Mutational analysis of an antibody Fv designed against a HicA family toxin

The target is a HicA family toxin from a type II toxin-antitoxin system of the Parcubacteria group. The site addressed by the antibody Fv spans helical surfaces and neighbouring loops, and is rich in charged residues.

Target sequence: MSSHNEIPDGITRDRFLRALKRLGWNISKIGGKGSHYMATWPRTKKSITIQYDFRKDVLRRIIKAMTTISGQTWDDVRHKY

Starting design: VH: QVQLVQSGGGVVQPGRSLKLSCLASGYTISSYWMNWVKQRPGRGLEWIGRILPDNGETHYNQDFKDRFTISRDKSKNTLYLQMNSLRPEDTAVYYCARYRILSLADWGQGTLVTVSS VL: DIQMTQSPSTLSASVGDRVTITCKASENIYELVSWYQQKPGKAPKLLIYGSDDLQTGVPSRFSGSGSGTDFTLTISSLQPDDFATYYCGQVYDLPYTFGQGTKVEVK

All structures and binding effects described here come from computational prediction, not from experiment. Numbering is sequential along each chain; binder residues carry the prefix VH or VL, and unprefixed residues belong to the target. In the starting model, the third VH loop lies against Asp75, Asp76 and His79, while VL faces Arg22, Arg43 and Lys80. Each step is compared with the parent, the best design up to that point.

1. The predicted effect of VL Asp53→Tyr on affinity is detrimental. The parent's aspartate only grazes His79 and Lys80, yet the variant cannot be placed reliably on the target. A small acid may suit this basic neighbourhood better than a bulky ring. The parent is retained.

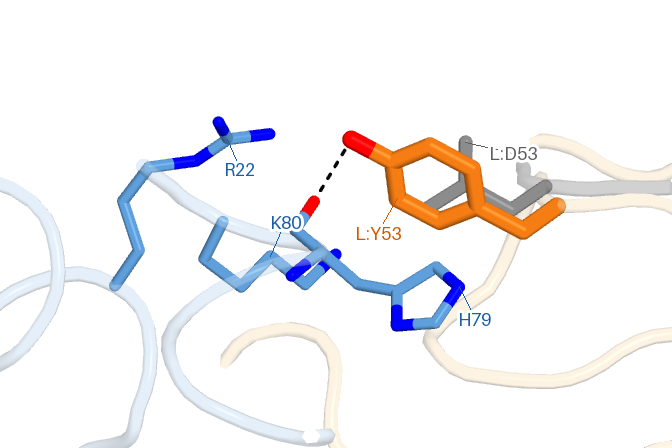
VL Asp53→Tyr near Arg22, His79 and Lys80, with the old side chain in gray, the new one in orange and target residues in blue. In every panel, a dashed line is a polar contact in that particular model; a bond that most other predictions lack is treated as absent in the text.

2. For VL Glu27→Asp/Gly50→Tyr, the computed binding outlook is negative, and no dependable complex emerges. In the parent, VL Glu27 forms a salt bridge with Arg43, and the backbone of VL Gly50 hydrogen-bonds to Lys80. The shorter acid may fall short of its partner, or the tyrosine may crowd a close backbone approach; the two cannot be separated.

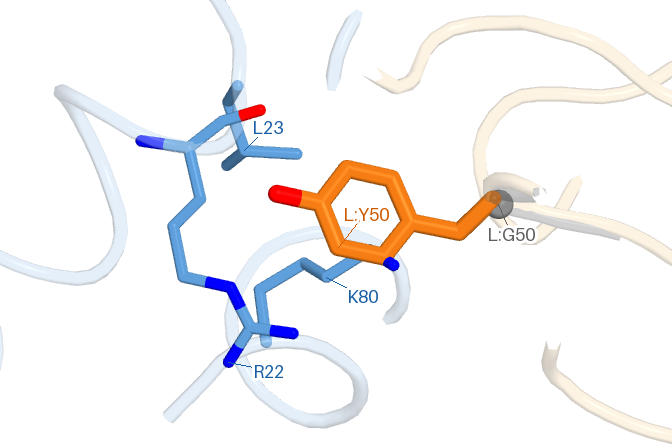
VL Gly50→Tyr, overlaid on the parent's pose, with Arg22, Leu23 and Lys80.

3. In the presence of VH Arg50→Gly/VL Tyr92→Ser, modelled binding appears diminished. VH Arg50 lies at the fringe, near Ser70 and Gly71, whereas VL Tyr92 rests against Trp41 and Arg43. The variant's position is uncertain, but losing that aromatic surface is a plausible cause, as is a gap left by the arginine.

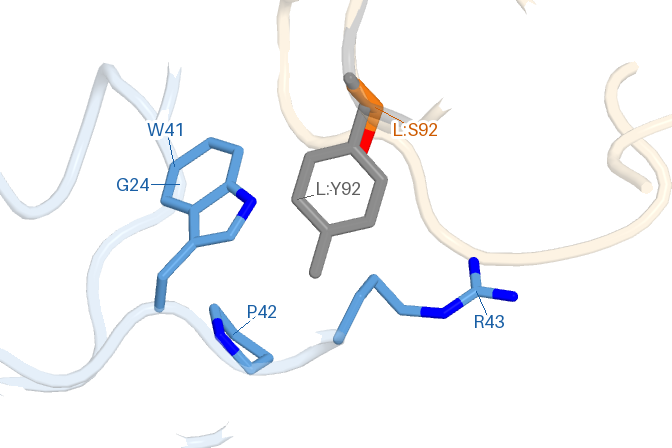
VL Tyr92→Ser, superimposed on the parent's pose, with Gly24, Trp41, Pro42 and Arg43.

4. Introduced into the binder, VH Ser31→Asp/Tyr99→Ile gives a predicted affinity that is compromised. VH Ser31 only brushes Asn5 and Thr73, but VH Tyr99 lies against Asp76 and hydrogen-bonds to it. Isoleucine offers that carboxylate no polar partner, which may be why the model finds no convincing arrangement, although the added aspartate could contribute.

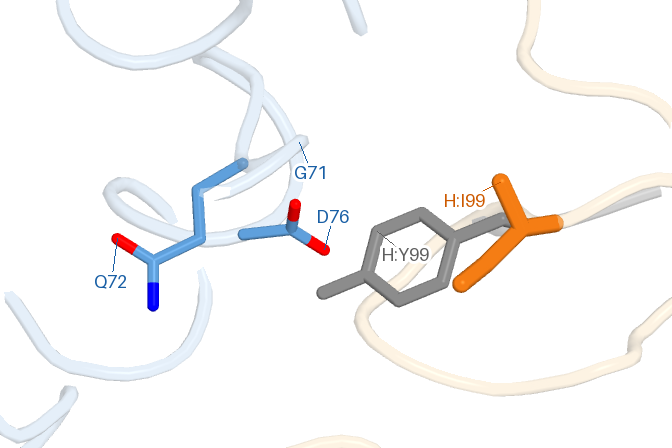
VH Tyr99→Ile beside Gly71, Gln72 and Asp76.

5. The expected effect of VH Leu52→Tyr/VL Glu31→Trp on affinity is detrimental, with the binding geometry left unresolved. VH Leu52 makes marginal contact with Thr67, while VL Glu31 forms salt bridges with Arg22 and Lys80. Tryptophan brings bulk but no charge to this positive patch.

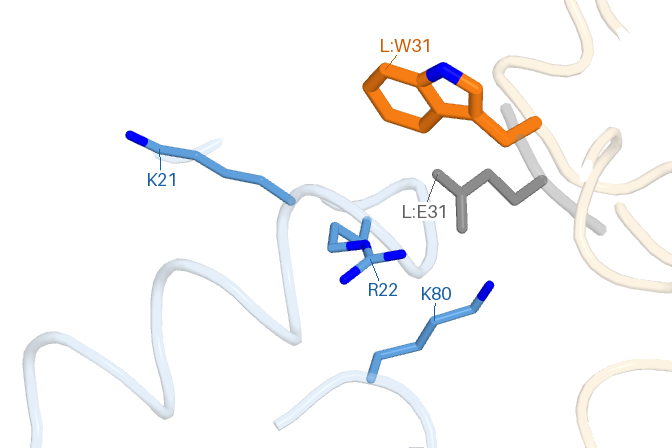
VL Glu31→Trp beside Lys21, Arg22 and Lys80.

6. For VH Leu52→Asn/VL Glu31→Gln, the predicted outlook is negative, again without a trustworthy complex. Glutamine keeps the shape of glutamate but cannot form its salt bridges to Arg22 and Lys80. Together with step 5, this suggests that the charge matters, though both variants also replace VH Leu52.

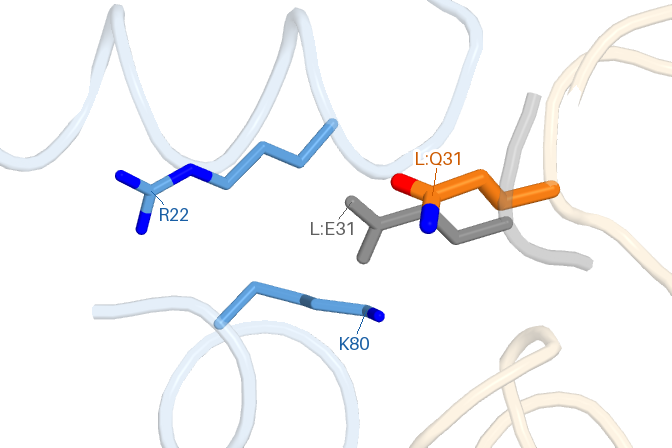
VL Glu31→Gln beside Arg22 and Lys80.

7. With VH Ser31→Arg/Tyr99→Arg, computed binding appears enhanced. VH Arg99 replaces the tyrosine's hydrogen bond to Asp76 with a salt bridge, while VH Arg31 merely skims Ser3. Charge pairing with Asp76 is the likelier explanation and would fit step 4, but neither mutation is tested alone. The variant becomes the parent.

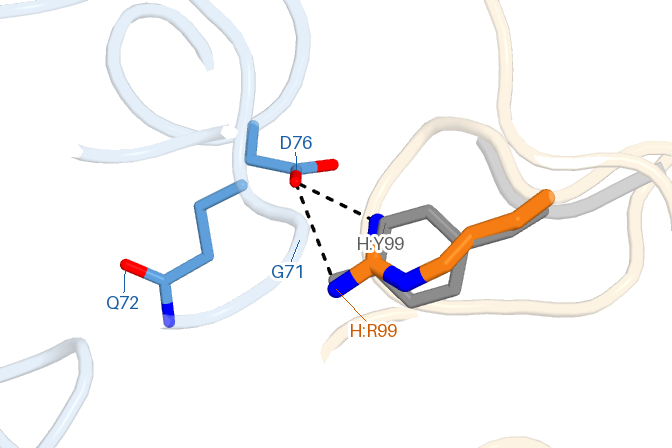
VH Tyr99→Arg beside Gly71, Gln72 and Asp76.

8. Introducing VH Leu102→Gln/VL Tyr49→Arg compromises the predicted affinity, and the Fv is no longer placed with confidence. VH Leu102 nestles against Leu23, Asp76 and Lys80, and its backbone hydrogen-bonds to Asp76. VL Tyr49, a framework residue, packs against His79 and hydrogen-bonds to it. Glutamine may be too polar for the leucine's niche, and arginine may be unwelcome near Lys80.

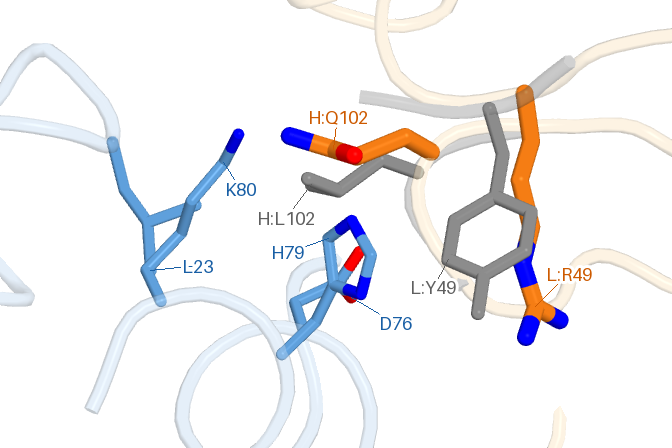
VH Leu102→Gln/VL Tyr49→Arg with Leu23, Asp76, His79 and Lys80.

9. The modelled effect of VL Tyr49→Ala on affinity is beneficial. Alanine gives up the hydrogen bond and scarcely reaches His79, but VL Asp53 now packs against that histidine. Removing the ring apparently lets the aspartate approach, and the tyrosine's contacts prove dispensable. The mutation is carried forward.

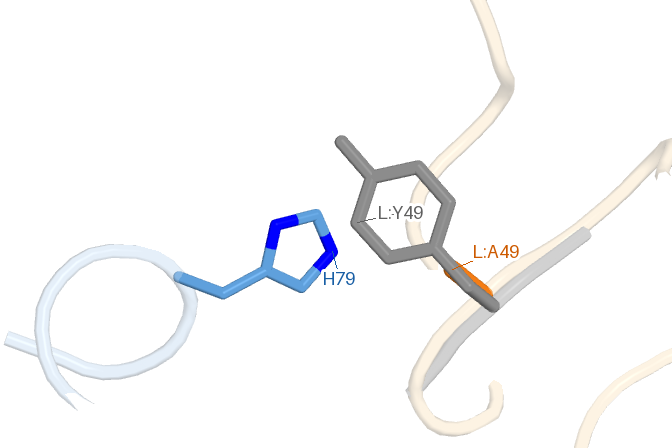
VL Tyr49→Ala beside His79.

10. For VH Arg31→Ser/VL Asp93→Asn, the predicted outlook is strongly negative, and no credible pose results. In this parent, VH Arg31 lies against Lys64 despite their like charges, and VL Asp93 packs against Arg43 and forms a salt bridge with it. Neutralising the aspartate is the more obvious liability, although the reversion to serine may share responsibility.

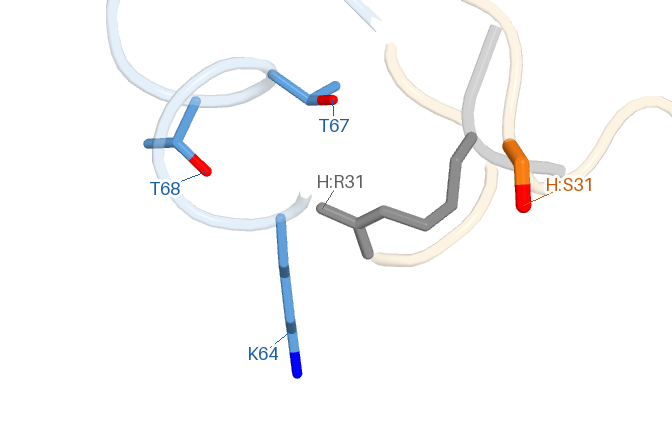
VH Arg31→Ser, laid over the parent's pose, with Lys64, Thr67 and Thr68.

11. In the presence of VH Trp33→Pro, modelled binding appears enhanced. Tryptophan hydrogen-bonds to the backbone of Thr67 and covers Gly71; proline instead packs against Thr73. VH Pro53 gains contact with Thr67, while VH Tyr32 loses a hydrogen bond to Asn5. A compact, rigid residue may let these VH loops settle more closely on the target. This variant is the new parent.

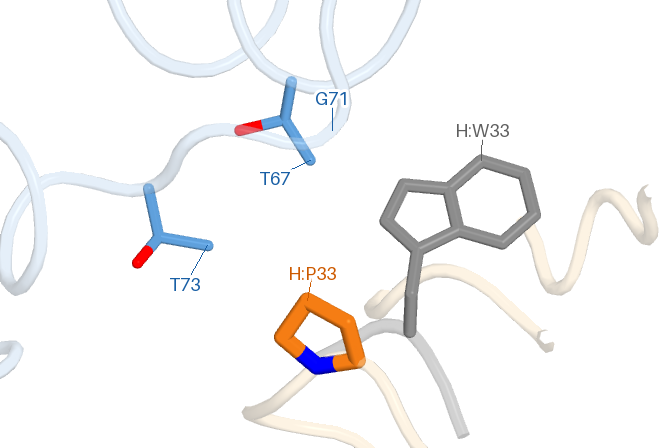
VH Trp33→Pro with Thr67, Gly71 and Thr73.

12. Introduced into the binder, VL Leu94→Val gives an expected affinity that is essentially conserved. Neither side chain makes lasting contact with the target. VH Tyr32 gains a hydrogen bond to the backbone of Asn5, without evident benefit, and the parent stays unchanged.

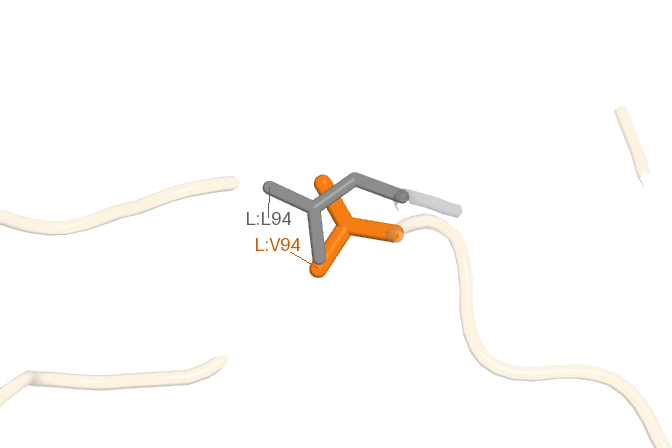
VL Leu94→Val, with no target residue near enough to be shown.

13. The computed effect of VH Arg31→Met/Pro53→Leu on affinity is detrimental. VH Met31 keeps the backbone hydrogen bond that the arginine now makes to Asn5, and VH Leu53 meets Thr67 as the proline does. The contacts therefore do not explain the decline; lost loop rigidity is one possibility.

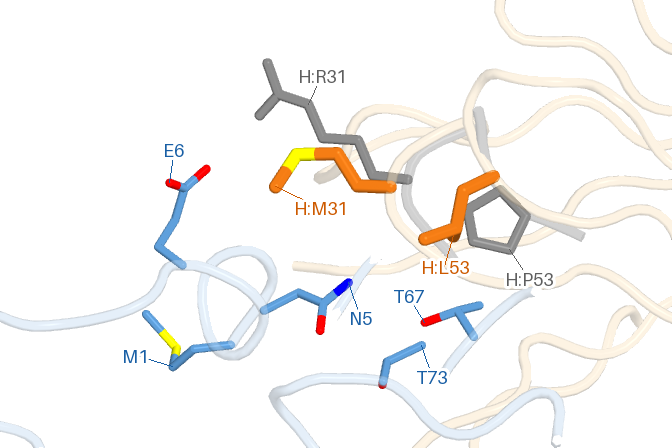
VH Arg31→Met/Pro53→Leu with Met1, Asn5, Glu6, Thr67 and Thr73.

14. For VH Leu52→Ile, the predicted outlook is negative. Leucine lightly touches Thr67, Thr68 and Gly71, and isoleucine reaches only the threonines. So small a difference hardly accounts for the result, though branching near the backbone may fit poorly here. Sensitivity at this position also means that steps 5 and 6 cannot be blamed on the loss of VL Glu31 alone.

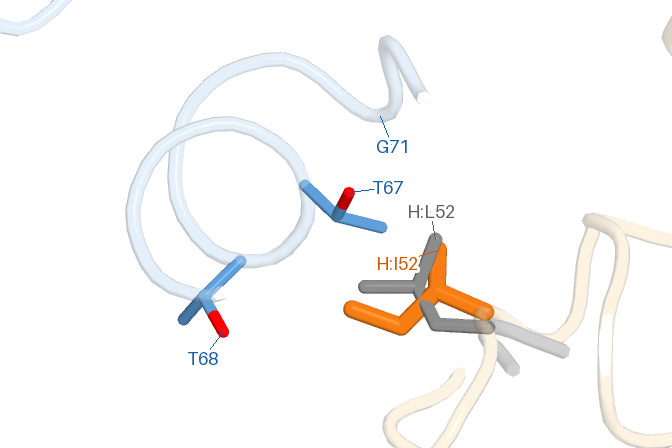
VH Leu52→Ile with Thr67, Thr68 and Gly71.

15. With VL Glu27→Trp/Leu94→Val, computed binding appears enhanced. VL Trp27 trades the salt bridge to Arg43 for packing against it, and VL Ile2 joins that contact. VL Tyr92 also gains packing against Gly24 and a hydrogen bond to its backbone. Since the valine remains clear of the target and was neutral alone in step 12, the tryptophan probably supplies the gain, as aromatic rings pair well with arginine. Both mutations enter the parent.

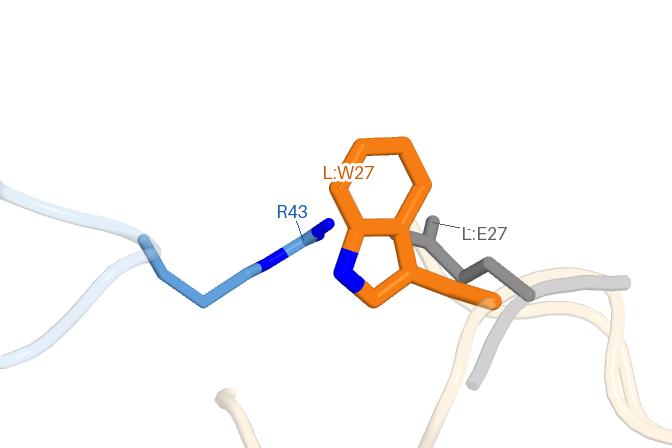
VL Glu27→Trp beside Arg43.

16. Introducing VH Pro33→His/Arg100→Lys severely compromises the predicted affinity and leaves the complex ill-defined. VH Pro33 rests on Thr73, while VH Arg100 packs against His4 and Asp75 and forms a salt bridge with the latter, despite the nearby positive Arg78. Lysine keeps the charge but lacks the flat guanidinium group, and histidine restores bulk where proline was favored. Either change could be responsible.

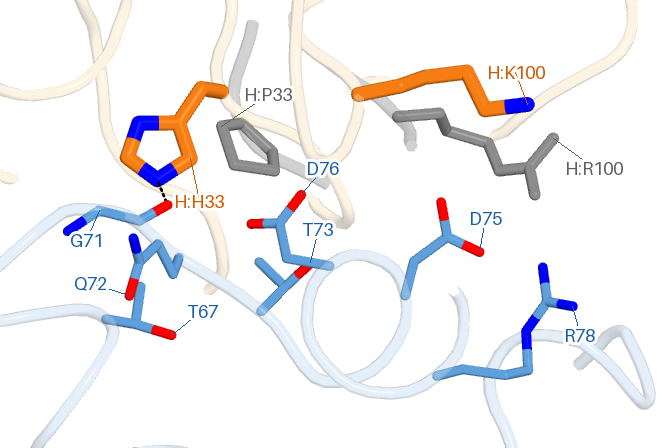
VH Pro33→His/Arg100→Lys with Thr67, Thr73, Asp75, Asp76 and Arg78.

17. For VH Arg31→Thr, no appreciable effect on affinity is expected. The hydrogen bond to Asn5 comes from the backbone and survives, and VH Tyr32 gains packing against Asp75. The arginine side chain thus seems unnecessary in this parent, which is nevertheless retained.

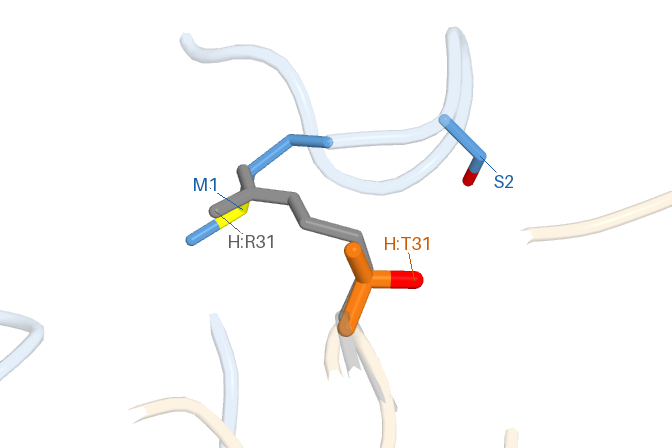
VH Arg31→Thr near Met1 and Ser2.

18. For VH Gly26→Ser/Arg100→Asn, the modelled outlook is negative. VH Ser26 loses the glycine's faint contact with Met1 and Ser2. VH Asn100 still touches Asp75 but forfeits the salt bridge and the packing against His4. Elsewhere, new contacts form with Thr68, Gly71 and His79, while those of VH Arg31 with Asn5 and VH Ile101 with His79 disappear. The lost charge pair is the likeliest cause, though it is not isolated.

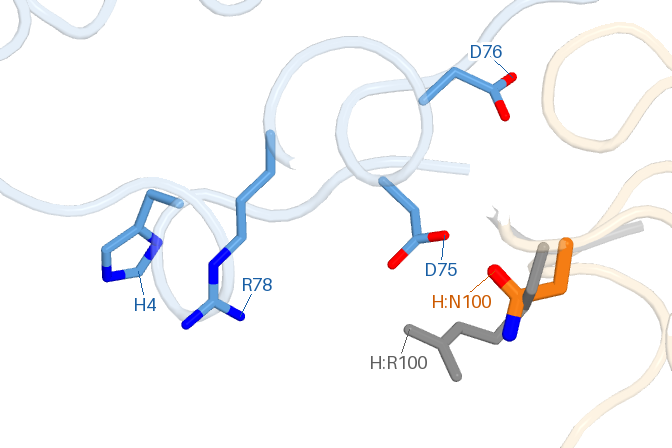
VH Arg100→Asn with His4, Asp75, Asp76 and Arg78.

The best design is that of step 15, which carries VH Ser31→Arg/Trp33→Pro/Tyr99→Arg and VL Glu27→Trp/Tyr49→Ala/Leu94→Val. Its interface is modelled with confidence, and it is predicted to bind far better than the starting design.

Final design: VH: QVQLVQSGGGVVQPGRSLKLSCLASGYTISRYPMNWVKQRPGRGLEWIGRILPDNGETHYNQDFKDRFTISRDKSKNTLYLQMNSLRPEDTAVYYCARRRILSLADWGQGTLVTVSS VL: DIQMTQSPSTLSASVGDRVTITCKASWNIYELVSWYQQKPGKAPKLLIAGSDDLQTGVPSRFSGSGSGTDFTLTISSLQPDDFATYYCGQVYDVPYTFGQGTKVEVK

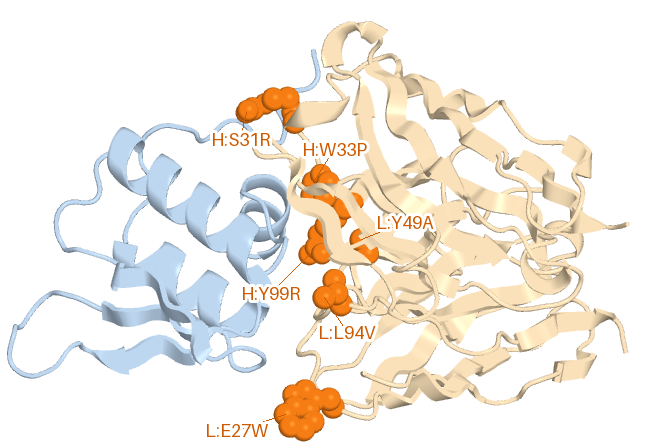
The final complex, with the target in pale blue, the binder in pale orange and side chains differing from the start as orange spheres.

For this target, the predictions favor charge complementarity around a small hydrophobic contact. Arginines at VH 99 and 100 pair with Asp76 and Asp75, the backbones of VH Ile101 and Leu102 hydrogen-bond to the same acidic patch, and VH Leu102 and VL Leu32 cover Leu23. Acids at VL 31 and 93 meet Arg22, Lys80 and Arg43, with aromatic residues at VL 27 and 92 also packing against Arg43. Near His79, the models prefer a small residue at VL 49 and aspartate at VL 53; near Thr67 and Thr73, they prefer proline at VH 33 and leucine at VH 52. VH 31 and VL 94 tolerate some variation.

The predictions argue against tyrosine at VL 53 and isoleucine at VH 52. Less certainly, because the evidence comes from paired mutations, they also disfavor neutralising VL Glu31 or Asp93, replacing VH Arg100 or Pro53, making VH Leu102 polar, shrinking VL Tyr92, and adding bulk at VL Gly50.